Reading an antibody interface with early nodulin-like protein 16

The target is the phytocyanin domain of Arabidopsis thaliana early nodulin-like protein 16: KRWTVGDNKFWNPNINYTIWAQDKHFYLDDWLYFVYERNQYNVIEVNETNYISCNPNNPIANWSRGAGRDLVHLNVTRHYYLISGNGGGCYGGMKLAVLVEK

The starting binder is an antibody Fv: VH: EVQLVESGGGLVKPGGSLRLSCAASGFTFSNYTMHWVRQTPEKRLEWVATIMGLVSIKYFPDSVKGRFTISRDNAKNSLYLQMNSLRAEDTAVYYCAREDFGITDEPTDALDVWGQGTTVTVSS VL: DIVMTQTPLSLSVTPGQPASISCKSSQRLLLADGFTYLNWYLQKPGQSPQLLIYYASNRASGVPDRFSGSGSGTDFTLKISRVEAEDVGVYYCMQQYDYPYTFGGGTKVEIK

The predicted pose of the binder on its target:
Amino acid sequence: KRWTVGDNKFWNPNINYTIWAQDKHFYLDDWLYFVYERNQYNVIEVNETNYISCNPNNPIANWSRGAGRDLVHLNVTRHYYLISGNGGGCYGGMKLAVLVEK
Amino acid sequence: EVQLVESGGGLVKPGGSLRLSCAASGFTFSNYTMHWVRQTPEKRLEWVATIMGLVSIKYFPDSVKGRFTISRDNAKNSLYLQMNSLRAEDTAVYYCAREDFGITDEPTDALDVWGQGTTVTVSS
Amino acid sequence: DIVMTQTPLSLSVTPGQPASISCKSSQRLLLADGFTYLNWYLQKPGQSPQLLIYYASNRASGVPDRFSGSGSGTDFTLKISRVEAEDVGVYYCMQQYDYPYTFGGGTKVEIK
């Protein structure tokens, strides 16, 4: 299943992605789809500490390809922490935590 | 029944302006990415504009960028194309189209619903 | 821009016989999610285009199983196993891999 993060609000500041995610179940091999204005934000995967602090340094992965339409493959049953590491996005709420179920 | 109905086409001189409308019904309009696609007299199809979601992310090809503006009014289920500085090569049938990029379980990422089109003629 | 090239430009088919239409893209249309963003549309005489095939090979809702799409990478084919009178019109391939979205030039299918 492919999930459009934020639905019709997409990947933007001032959206509560915890609320968006709380009624959903994410399974192995699902995809997260991030849509945003190209070059304004990005999609990086970070550890929990850096998710909480909005620290973009030393990311686990950079999922951004520069088109403003990025896909994250949920291929391991674990927590994934995604933020926008530029544009001040994470401080504006552009952060998402999901737990992948079997 | 899902429907898209375009209006606002007509005859206009080069340099003029025209505003096209598209009325949507039968689906939750604000959940879908919307497009304008035009068909030239030579029957070539050309993508003209995209508008996404509530935050209005917009894209245009270079041929119309800076001259055309796309907008939507989700409360009225309506899509608009403002065309300025019109040229003879803008003469076409203009379709609005829905991209199945909504929150469905099985999106197609394709233009799954098209209107009947509205004709724009730009003649000098 | 991604260039989409369709062949043939027109096709005249005896009813009940197969038809095949080729579409070539100037670059690969496969995205990291494993999907190929190549769609086919049919425009019947006097009508607007209608979706026929998405993701290169999936039939849209209500499309008969005599239509099939194939291909990956840059070379794509639409096949009609037994052409019927209602299949006449112009067939277009379209890439939705990246902006600007682009269409092939069209293939006109006629009965004869």
């Amino acid at each position: 299943k492919r999930w459009t993060v934020g639905d019709n609000k997409f990947w933007n500041p001032n959206i509560n992605y915890t609320i968006w995610a709380q009624d959903k179940h994410f399974y192995l091999d699902d995809w997260l789809y991030f849509v945003y204005e190209r070059n304004q934000y990005n999609v990086i995967e970070v550890n929990e500490t850096n998710y909480i602090s909005c620290n973009p340094n030393n990311p686990i992965a950079n999922w951004s390809r520069g088109a403003g339409r990025d896909l994250v493959h949920l291929n391991v049953t674990r927590h994934y922490y995604l933020i926008s590491g530029n544009g001040g996005g994470c401080y504006g709420g552009m952060k998402l935590a999901v737990l992948v179920e079997k | 029944e899902v429907q898209l109905v375009e209006s606002g086409g007509g005859l206009v001189k080069p340099g003029g302006s025209l505003r096209l409308s598209c009325a949507a019904s039968g689906f939750t309009f604000s959940n879908y990415t919307m497009h304008w696609v035009r068909q030239t007299p030579e029957k070539r199809l050309e993508w003209v504009a995209t508008i996404m979601g509530l935050v209005s992310i917009k894209y245009f090809p270079d041929s119309v960028k800076g001259r055309f503006t796309i907008s939507r009014d989700n409360a009225k289920n309506s899509l608009y194309l403002q065309m300025n500085s019109l040229r003879a090569e803008d003469t076409a049938v203009y379709y609005c189209a829905r991209e199945d990029f909504g929150i469905t379980d099985e999106p197609t990422d394709a233009l799954d619903v098209w209107g009947q089109g509205t004709t724009v003629t730009v003649s000098s | 821009d991604i260039v989409m090239t369709q062949t043939p430009l027109s096709l005249s088919v005896t009813p009940g016989q197969p038809a095949s239409i080729s579409c070539k893209s100037s670059q690969r249309l496969l995205l990291a999610d494993g999907f190929t963003y190549l769609n086919w549309y049919l425009q019947k005489p006097g009508q607007s285009p209608q979706l026929l095939i998405y993701y290169a090979s999936n039939r849209a809702s209500g499309v008969p199983d005599r239509f099939s799409g194939s291909g990956s990478g840059t070379d794509f084919t639409l096949k009609i196993s037994r052409v019927e009178a209602e299949d006449v019109g112009v067939y277009y391939c379209m890439q939705q891999y990246d902006y600007p979205y682009t269409f092939g030039g069209g293939t006109k299918v006629e009965i004869k």

The site combines the target's strand residues R2, T4, W31, Y33, V35, R69 and L71 with its loop residues N8, K9, F10, N12, Y36, E37, R38, R65 and A67. Binder residues are always labelled heavy or light, and unlabelled residues belong to the target. Numbering is sequential along each chain. All structures and binding changes here are computed, and none has been measured.

1. If the starting binder undergoes light L31E/G34E, its complex with the target is predicted to form far more readily. In CDR-L1, light L31 lies against R65 and L71. The glutamate keeps only the R65 contact, while light E34 grazes W31. Added negative charge plausibly suits this arginine-rich surface, though neither mutation can be credited alone. Both carry forward.

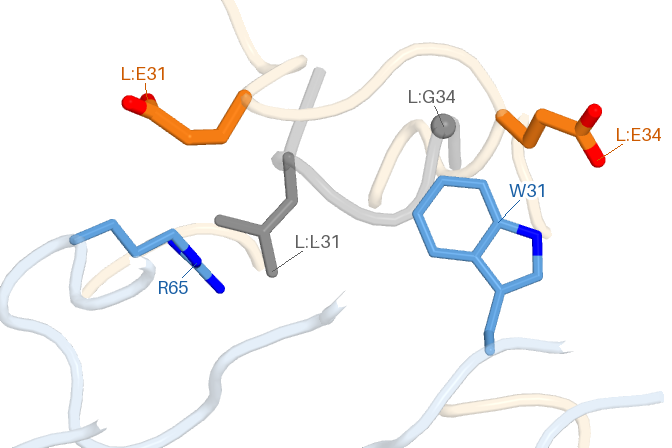
Light L31E/G34E beside W31 and R65, with old side chains in gray, new ones in orange and target residues in blue. Only one of the repeated predictions is pictured each time, with dashes for its possible hydrogen bonds; some don't hold up in repeat predictions, and the text doesn't count them.

2. Once heavy F101L is adopted, the binder is predicted to bind more tightly. The CDR-H3 phenylalanine rests against F10, Y33, V35 and R69 and makes a backbone hydrogen bond to T4. Leucine only brushes these residues, while heavy I103 gains contact with F10. The contacts do not readily explain the improvement. The mutation is kept.

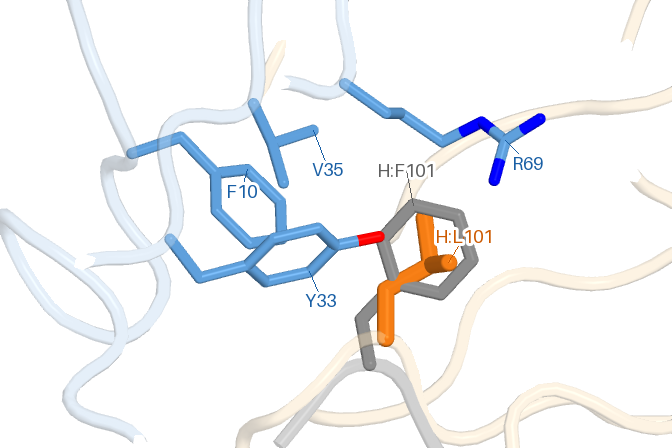
Heavy F101L with F10, Y33, V35 and R69.

3. Heavy M52F/V55N/I57N is expected to lower affinity greatly relative to the best design so far. In CDR-H2, heavy F52 still meets F10 and V35, but the asparagines lose the packing of heavy V55 against K9 and F10 and of heavy I57 against Y36 and E37. Polar amides may cover this patch poorly, although the bulkier ring could also contribute. The variant is set aside.

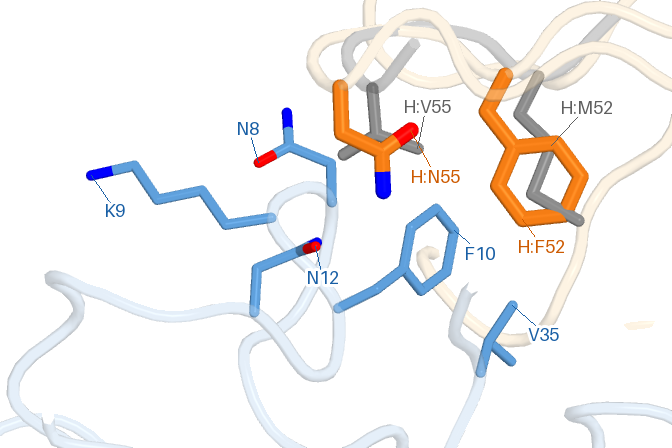
Heavy M52F/V55N with N8, K9, F10, N12 and V35.

4. With heavy D109E and light A32L/Y37E, the complex is predicted to form slightly less readily. Heavy E109 preserves the salt bridge to R2, light L32 stays against W31, and light E37 turns glancing contacts into salt bridges with R65 and R69. However, light E31 loses its contact with R65, and light Y55 its hydrogen bond to R2. The new ion pairs may not repay those losses and the cost of shedding water. None of these mutations is kept.

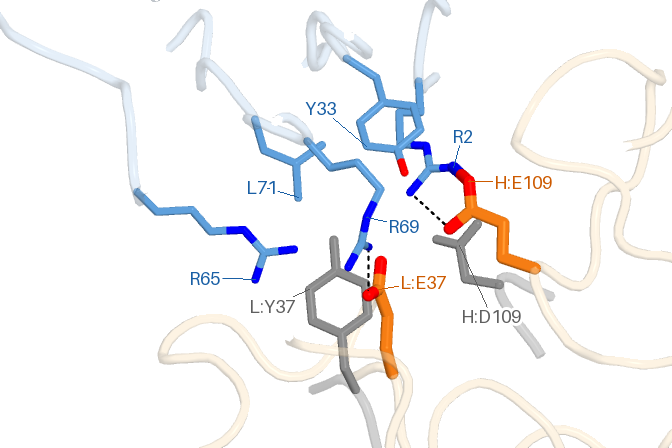
Light Y37E and heavy D109E among R2, Y33, R65, R69 and L71.

5. Once heavy I103V and light E34D/Q96G are adopted, the modelled binder holds the target slightly more tightly. Heavy V103 retains N8 and F10 but releases D7, and light D34 gives up the hydrogen bond and packing with W31. In CDR-L3, light G96 keeps the backbone hydrogen bond to R69, and light Y101 gains a hydrogen bond to the same arginine, perhaps offsetting the losses. This becomes the best design so far.

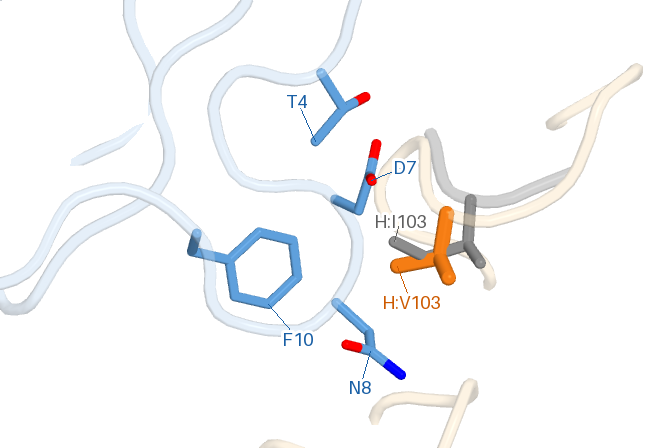
Heavy I103V beside T4, D7, N8 and F10.

6. Heavy L101F is expected to leave affinity about the same. The restored ring adds F10 and V35 to the existing R69 contact, and its backbone bonds to T4, but light E31 and light Y97 lose their packing against R65. Leucine's advantage in variant 2 thus seems to depend on the surrounding sequence. Leucine stays.

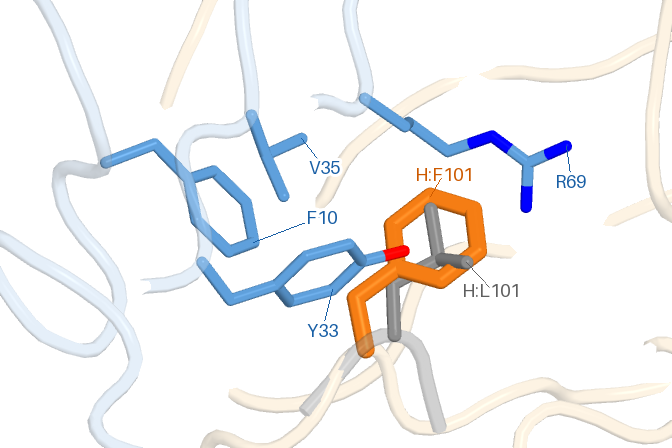
Heavy L101F with F10, Y33, V35 and R69.

7. If the binder undergoes light G96Q, the complex is predicted to form about as readily. Either residue bonds to R69 through the backbone, which may explain the tolerance. Light Y101 loses its hydrogen bond to R69, so that bond alone is unlikely to account for the gain in variant 5. Glycine stays.

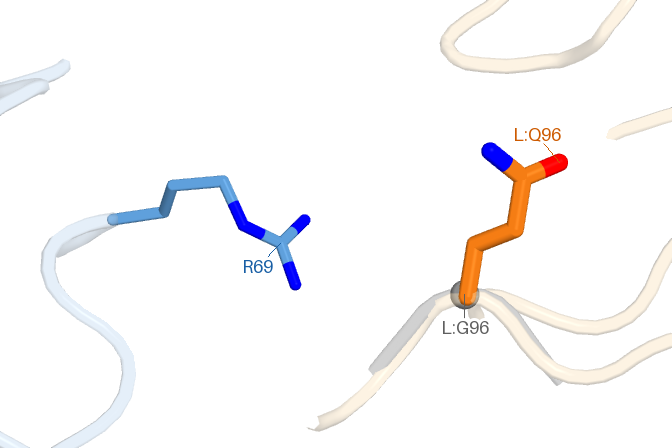
Light G96Q next to R69.

8. With light G96Y in place, the binder is predicted to bind more loosely. The backbone bond to R69 survives, but CDR-H3 contacts shift: heavy L101 takes over the T4 bond from heavy G102, and heavy V103 leaves N8 and F10. Since glutamine is tolerated here, the broad, rigid ring may be disturbing the neighbouring loop. It is not kept.

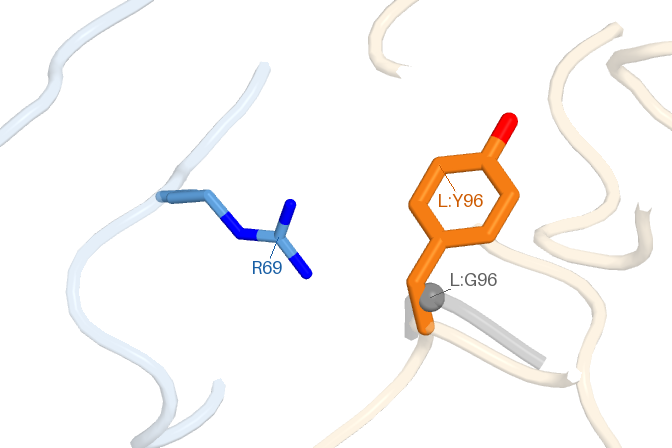
Light G96Y next to R69.

9. Heavy V55Y is expected to leave affinity essentially intact. Valine lies against K9 and F10, whereas tyrosine lies against K9 and N12. This looks like an even trade at a position with room for a larger side chain. Valine is retained.

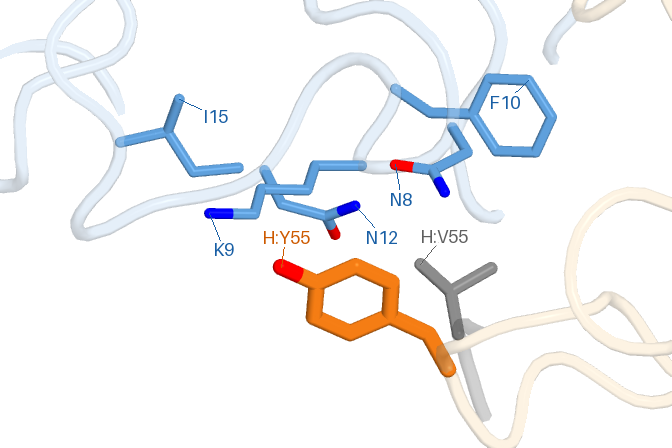
Heavy V55Y with N8, K9, F10, N12 and I15.

10. If the binder undergoes light E31F/Y37M/G96M, the complex is predicted to form far less readily. In the best design so far, light E31 sits against R65 and L71 and forms a salt bridge with R65. Phenylalanine also reaches Y33 and R69 but cannot pair with a charge. Both methionines merely skim R69, and the backbone bond from light position 96 disappears. Lost polar interactions probably outweigh the added packing, and the variant is dropped.

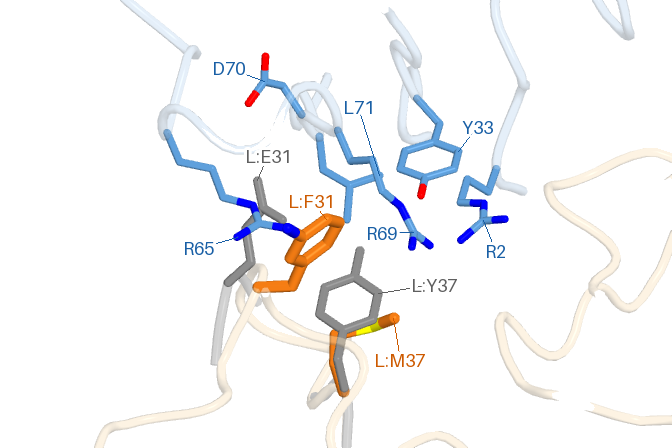
Light E31F/Y37M among R2, Y33, R65, R69, D70 and L71.

11. Once heavy N31L and light D34I are introduced, the modelled binder holds the target more loosely. In CDR-H1, leucine replaces a hydrogen bond to N8 with simple packing. Light I34 meets W31, where the aspartate has no stable contact, but removes a negative charge. Either loss could be responsible, and neither mutation is kept.

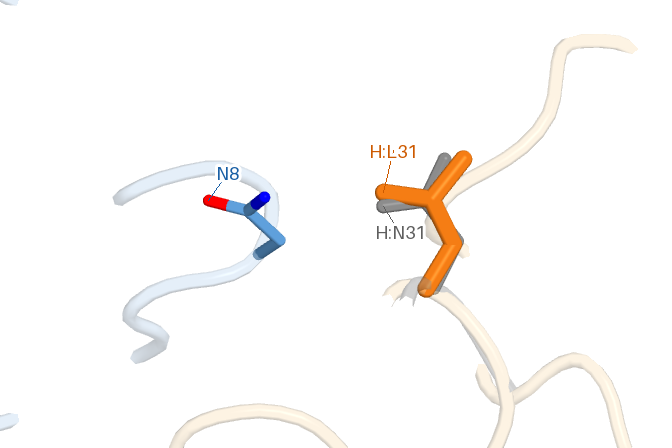
Heavy N31L beside N8.

12. Heavy L101F with light E31L/Y37F is expected to lower affinity sharply. Light L31 still touches R65 and L71 but lacks the salt bridge, and light F37 remains marginal. Heavy F101 settles against T4, F10 and Y33 as heavy V103 loses N8 and F10. Because heavy L101F alone is neutral, the light mutations, or their combination with it, are the likelier cause. The best design so far stands.

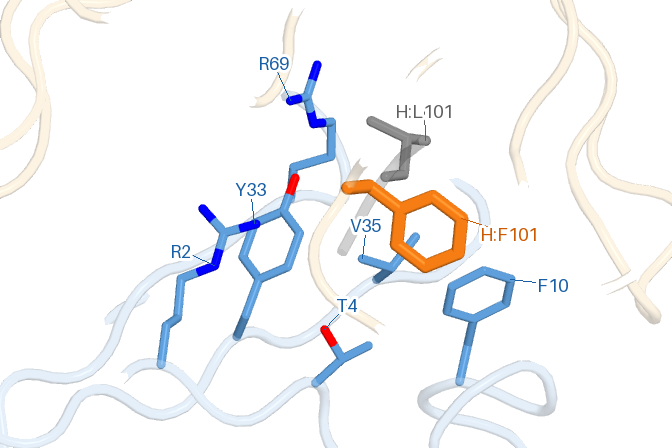
Heavy L101F with R2, T4, F10, Y33, V35 and R69.

13. With heavy V103T and light F35Y/Y97D, the complex is predicted to form about as readily. Threonine, shaped much like valine, keeps N8 and F10. Light Y35 preserves the ring's contacts with R2, W31 and L71 and adds a hydrogen bond to the R2 backbone. Light D97 exchanges backbone bonds to R65 and R69 for a salt bridge with R65. Gains and losses may cancel, and the variant is not carried forward.

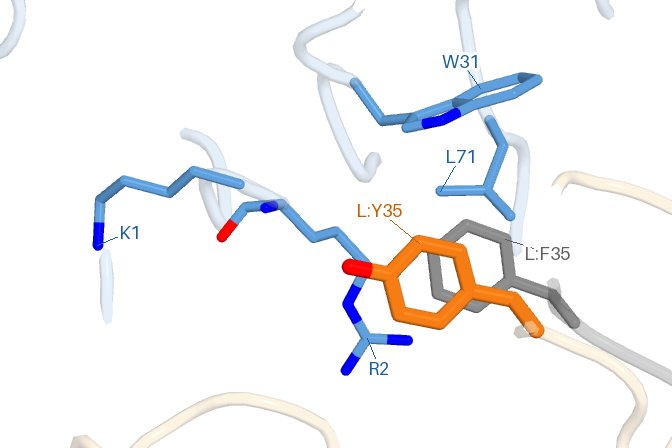
Light F35Y beside K1, R2, W31 and L71.

14. Once heavy G102L and light F35V are introduced, the binder is predicted to bind much as before. Heavy L102 spreads over T4, D7, N8 and F10, while the backbone bond to T4 passes to heavy L101. The smaller light V35 keeps L71 but loses R2 and W31. Packing gained by one chain may balance packing lost by the other. Neither mutation is retained.

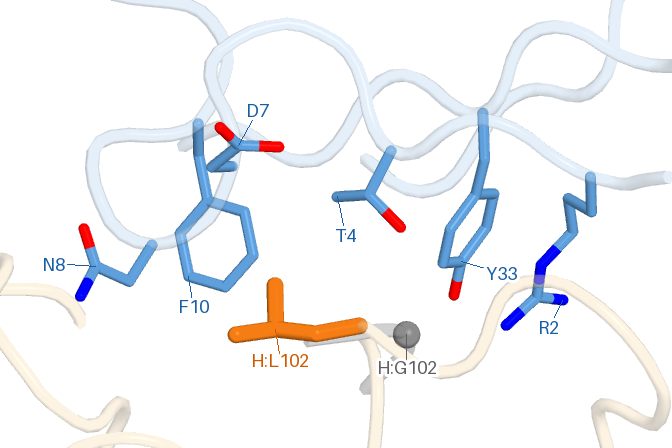
Heavy G102L with R2, T4, D7, N8, F10 and Y33.

15. Heavy G53N/L54P with light E31L is expected to lower affinity greatly. Heavy N53 gains only faint contacts, position 54 of the heavy chain moves from N8 to N12, and nearby CDR-H2 residues lose K9 and Y36. Replacing glycine and adding proline may distort that loop, while light L31 again forfeits the R65 salt bridge. These effects cannot be separated, and the variant is set aside.

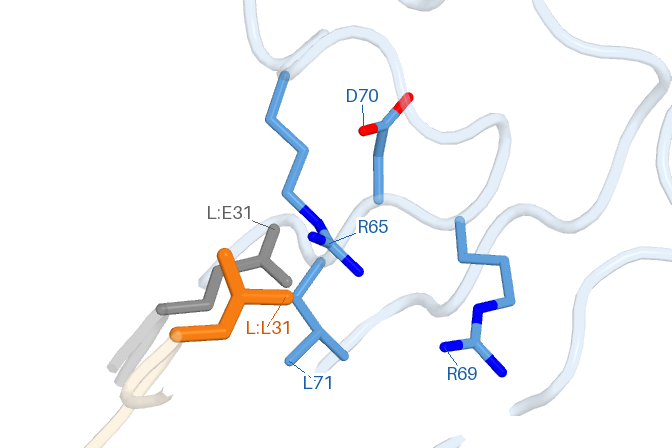
Light E31L beside R65, R69, D70 and L71.

16. If the binder undergoes heavy M52P/L101G and light E31D, the complex is predicted to form far less readily. Heavy P52 still meets F10 and V35, but heavy N31 and heavy L54 lose N8. Heavy G101 gives up packing against R69 for a backbone bond to R2. Light D31 keeps the R65 salt bridge yet no longer reaches L71, suggesting that the bridge alone cannot sustain the interface. These mutations are dropped.

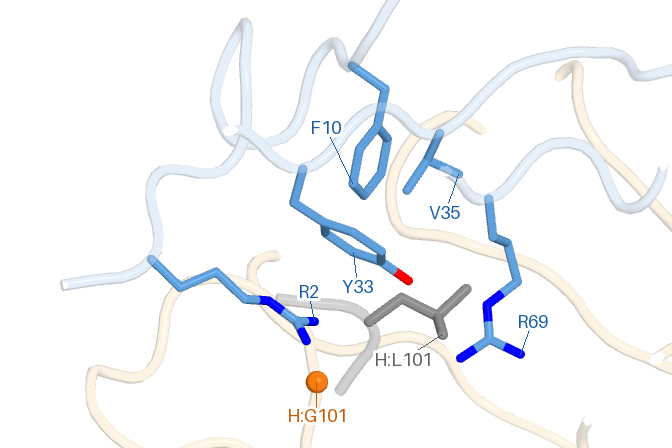
Heavy L101G with R2, F10, Y33, V35 and R69.

The best design overall is variant 5, which differs from the start by heavy F101L/I103V and light L31E/G34D/Q96G and is predicted to bind far more tightly: VH: EVQLVESGGGLVKPGGSLRLSCAASGFTFSNYTMHWVRQTPEKRLEWVATIMGLVSIKYFPDSVKGRFTISRDNAKNSLYLQMNSLRAEDTAVYYCAREDLGVTDEPTDALDVWGQGTTVTVSS VL: DIVMTQTPLSLSVTPGQPASISCKSSQRLLEADDFTYLNWYLQKPGQSPQLLIYYASNRASGVPDRFSGSGSGTDFTLKISRVEAEDVGVYYCMQGYDYPYTFGGGTKVEIK

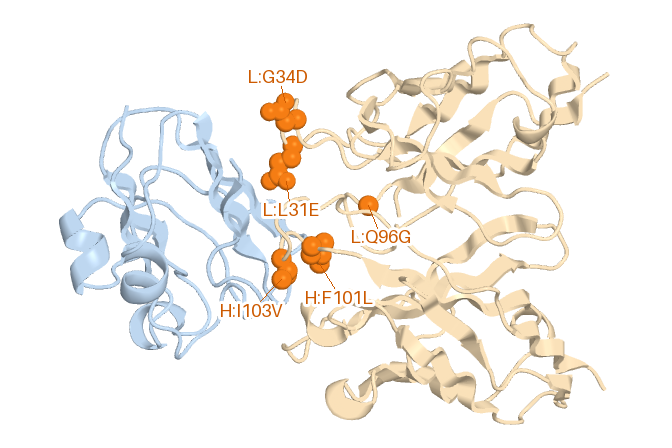
The final complex, with the target in pale blue, the binder in pale orange and side chains that differ from the start as orange spheres.

Against this target, the predictions favor acidic side chains facing the arginines: light E31 at R65, heavy D109 at R2 and light D98 at R38. Glutamate at light 31 has the most support, since every variant replacing it fares far worse, although each also carries other mutations. Extra salt bridges bring no automatic gain. The favored design also offers hydrogen bonds from heavy N31 to N8 and from the CDR-L3 backbone to R69.

Around F10, V35 and Y36, the predictions favor largely nonpolar side chains at heavy 52, 55 and 57. In the final sequence, heavy 55 accepts valine or tyrosine, heavy 101 leucine or phenylalanine, and light 96 glycine or glutamine. The predictions disfavor tyrosine at light 96 and, on evidence from combined mutations only, hydrophobic residues at light 31 or heavy 31 and new prolines or asparagines in CDR-H2.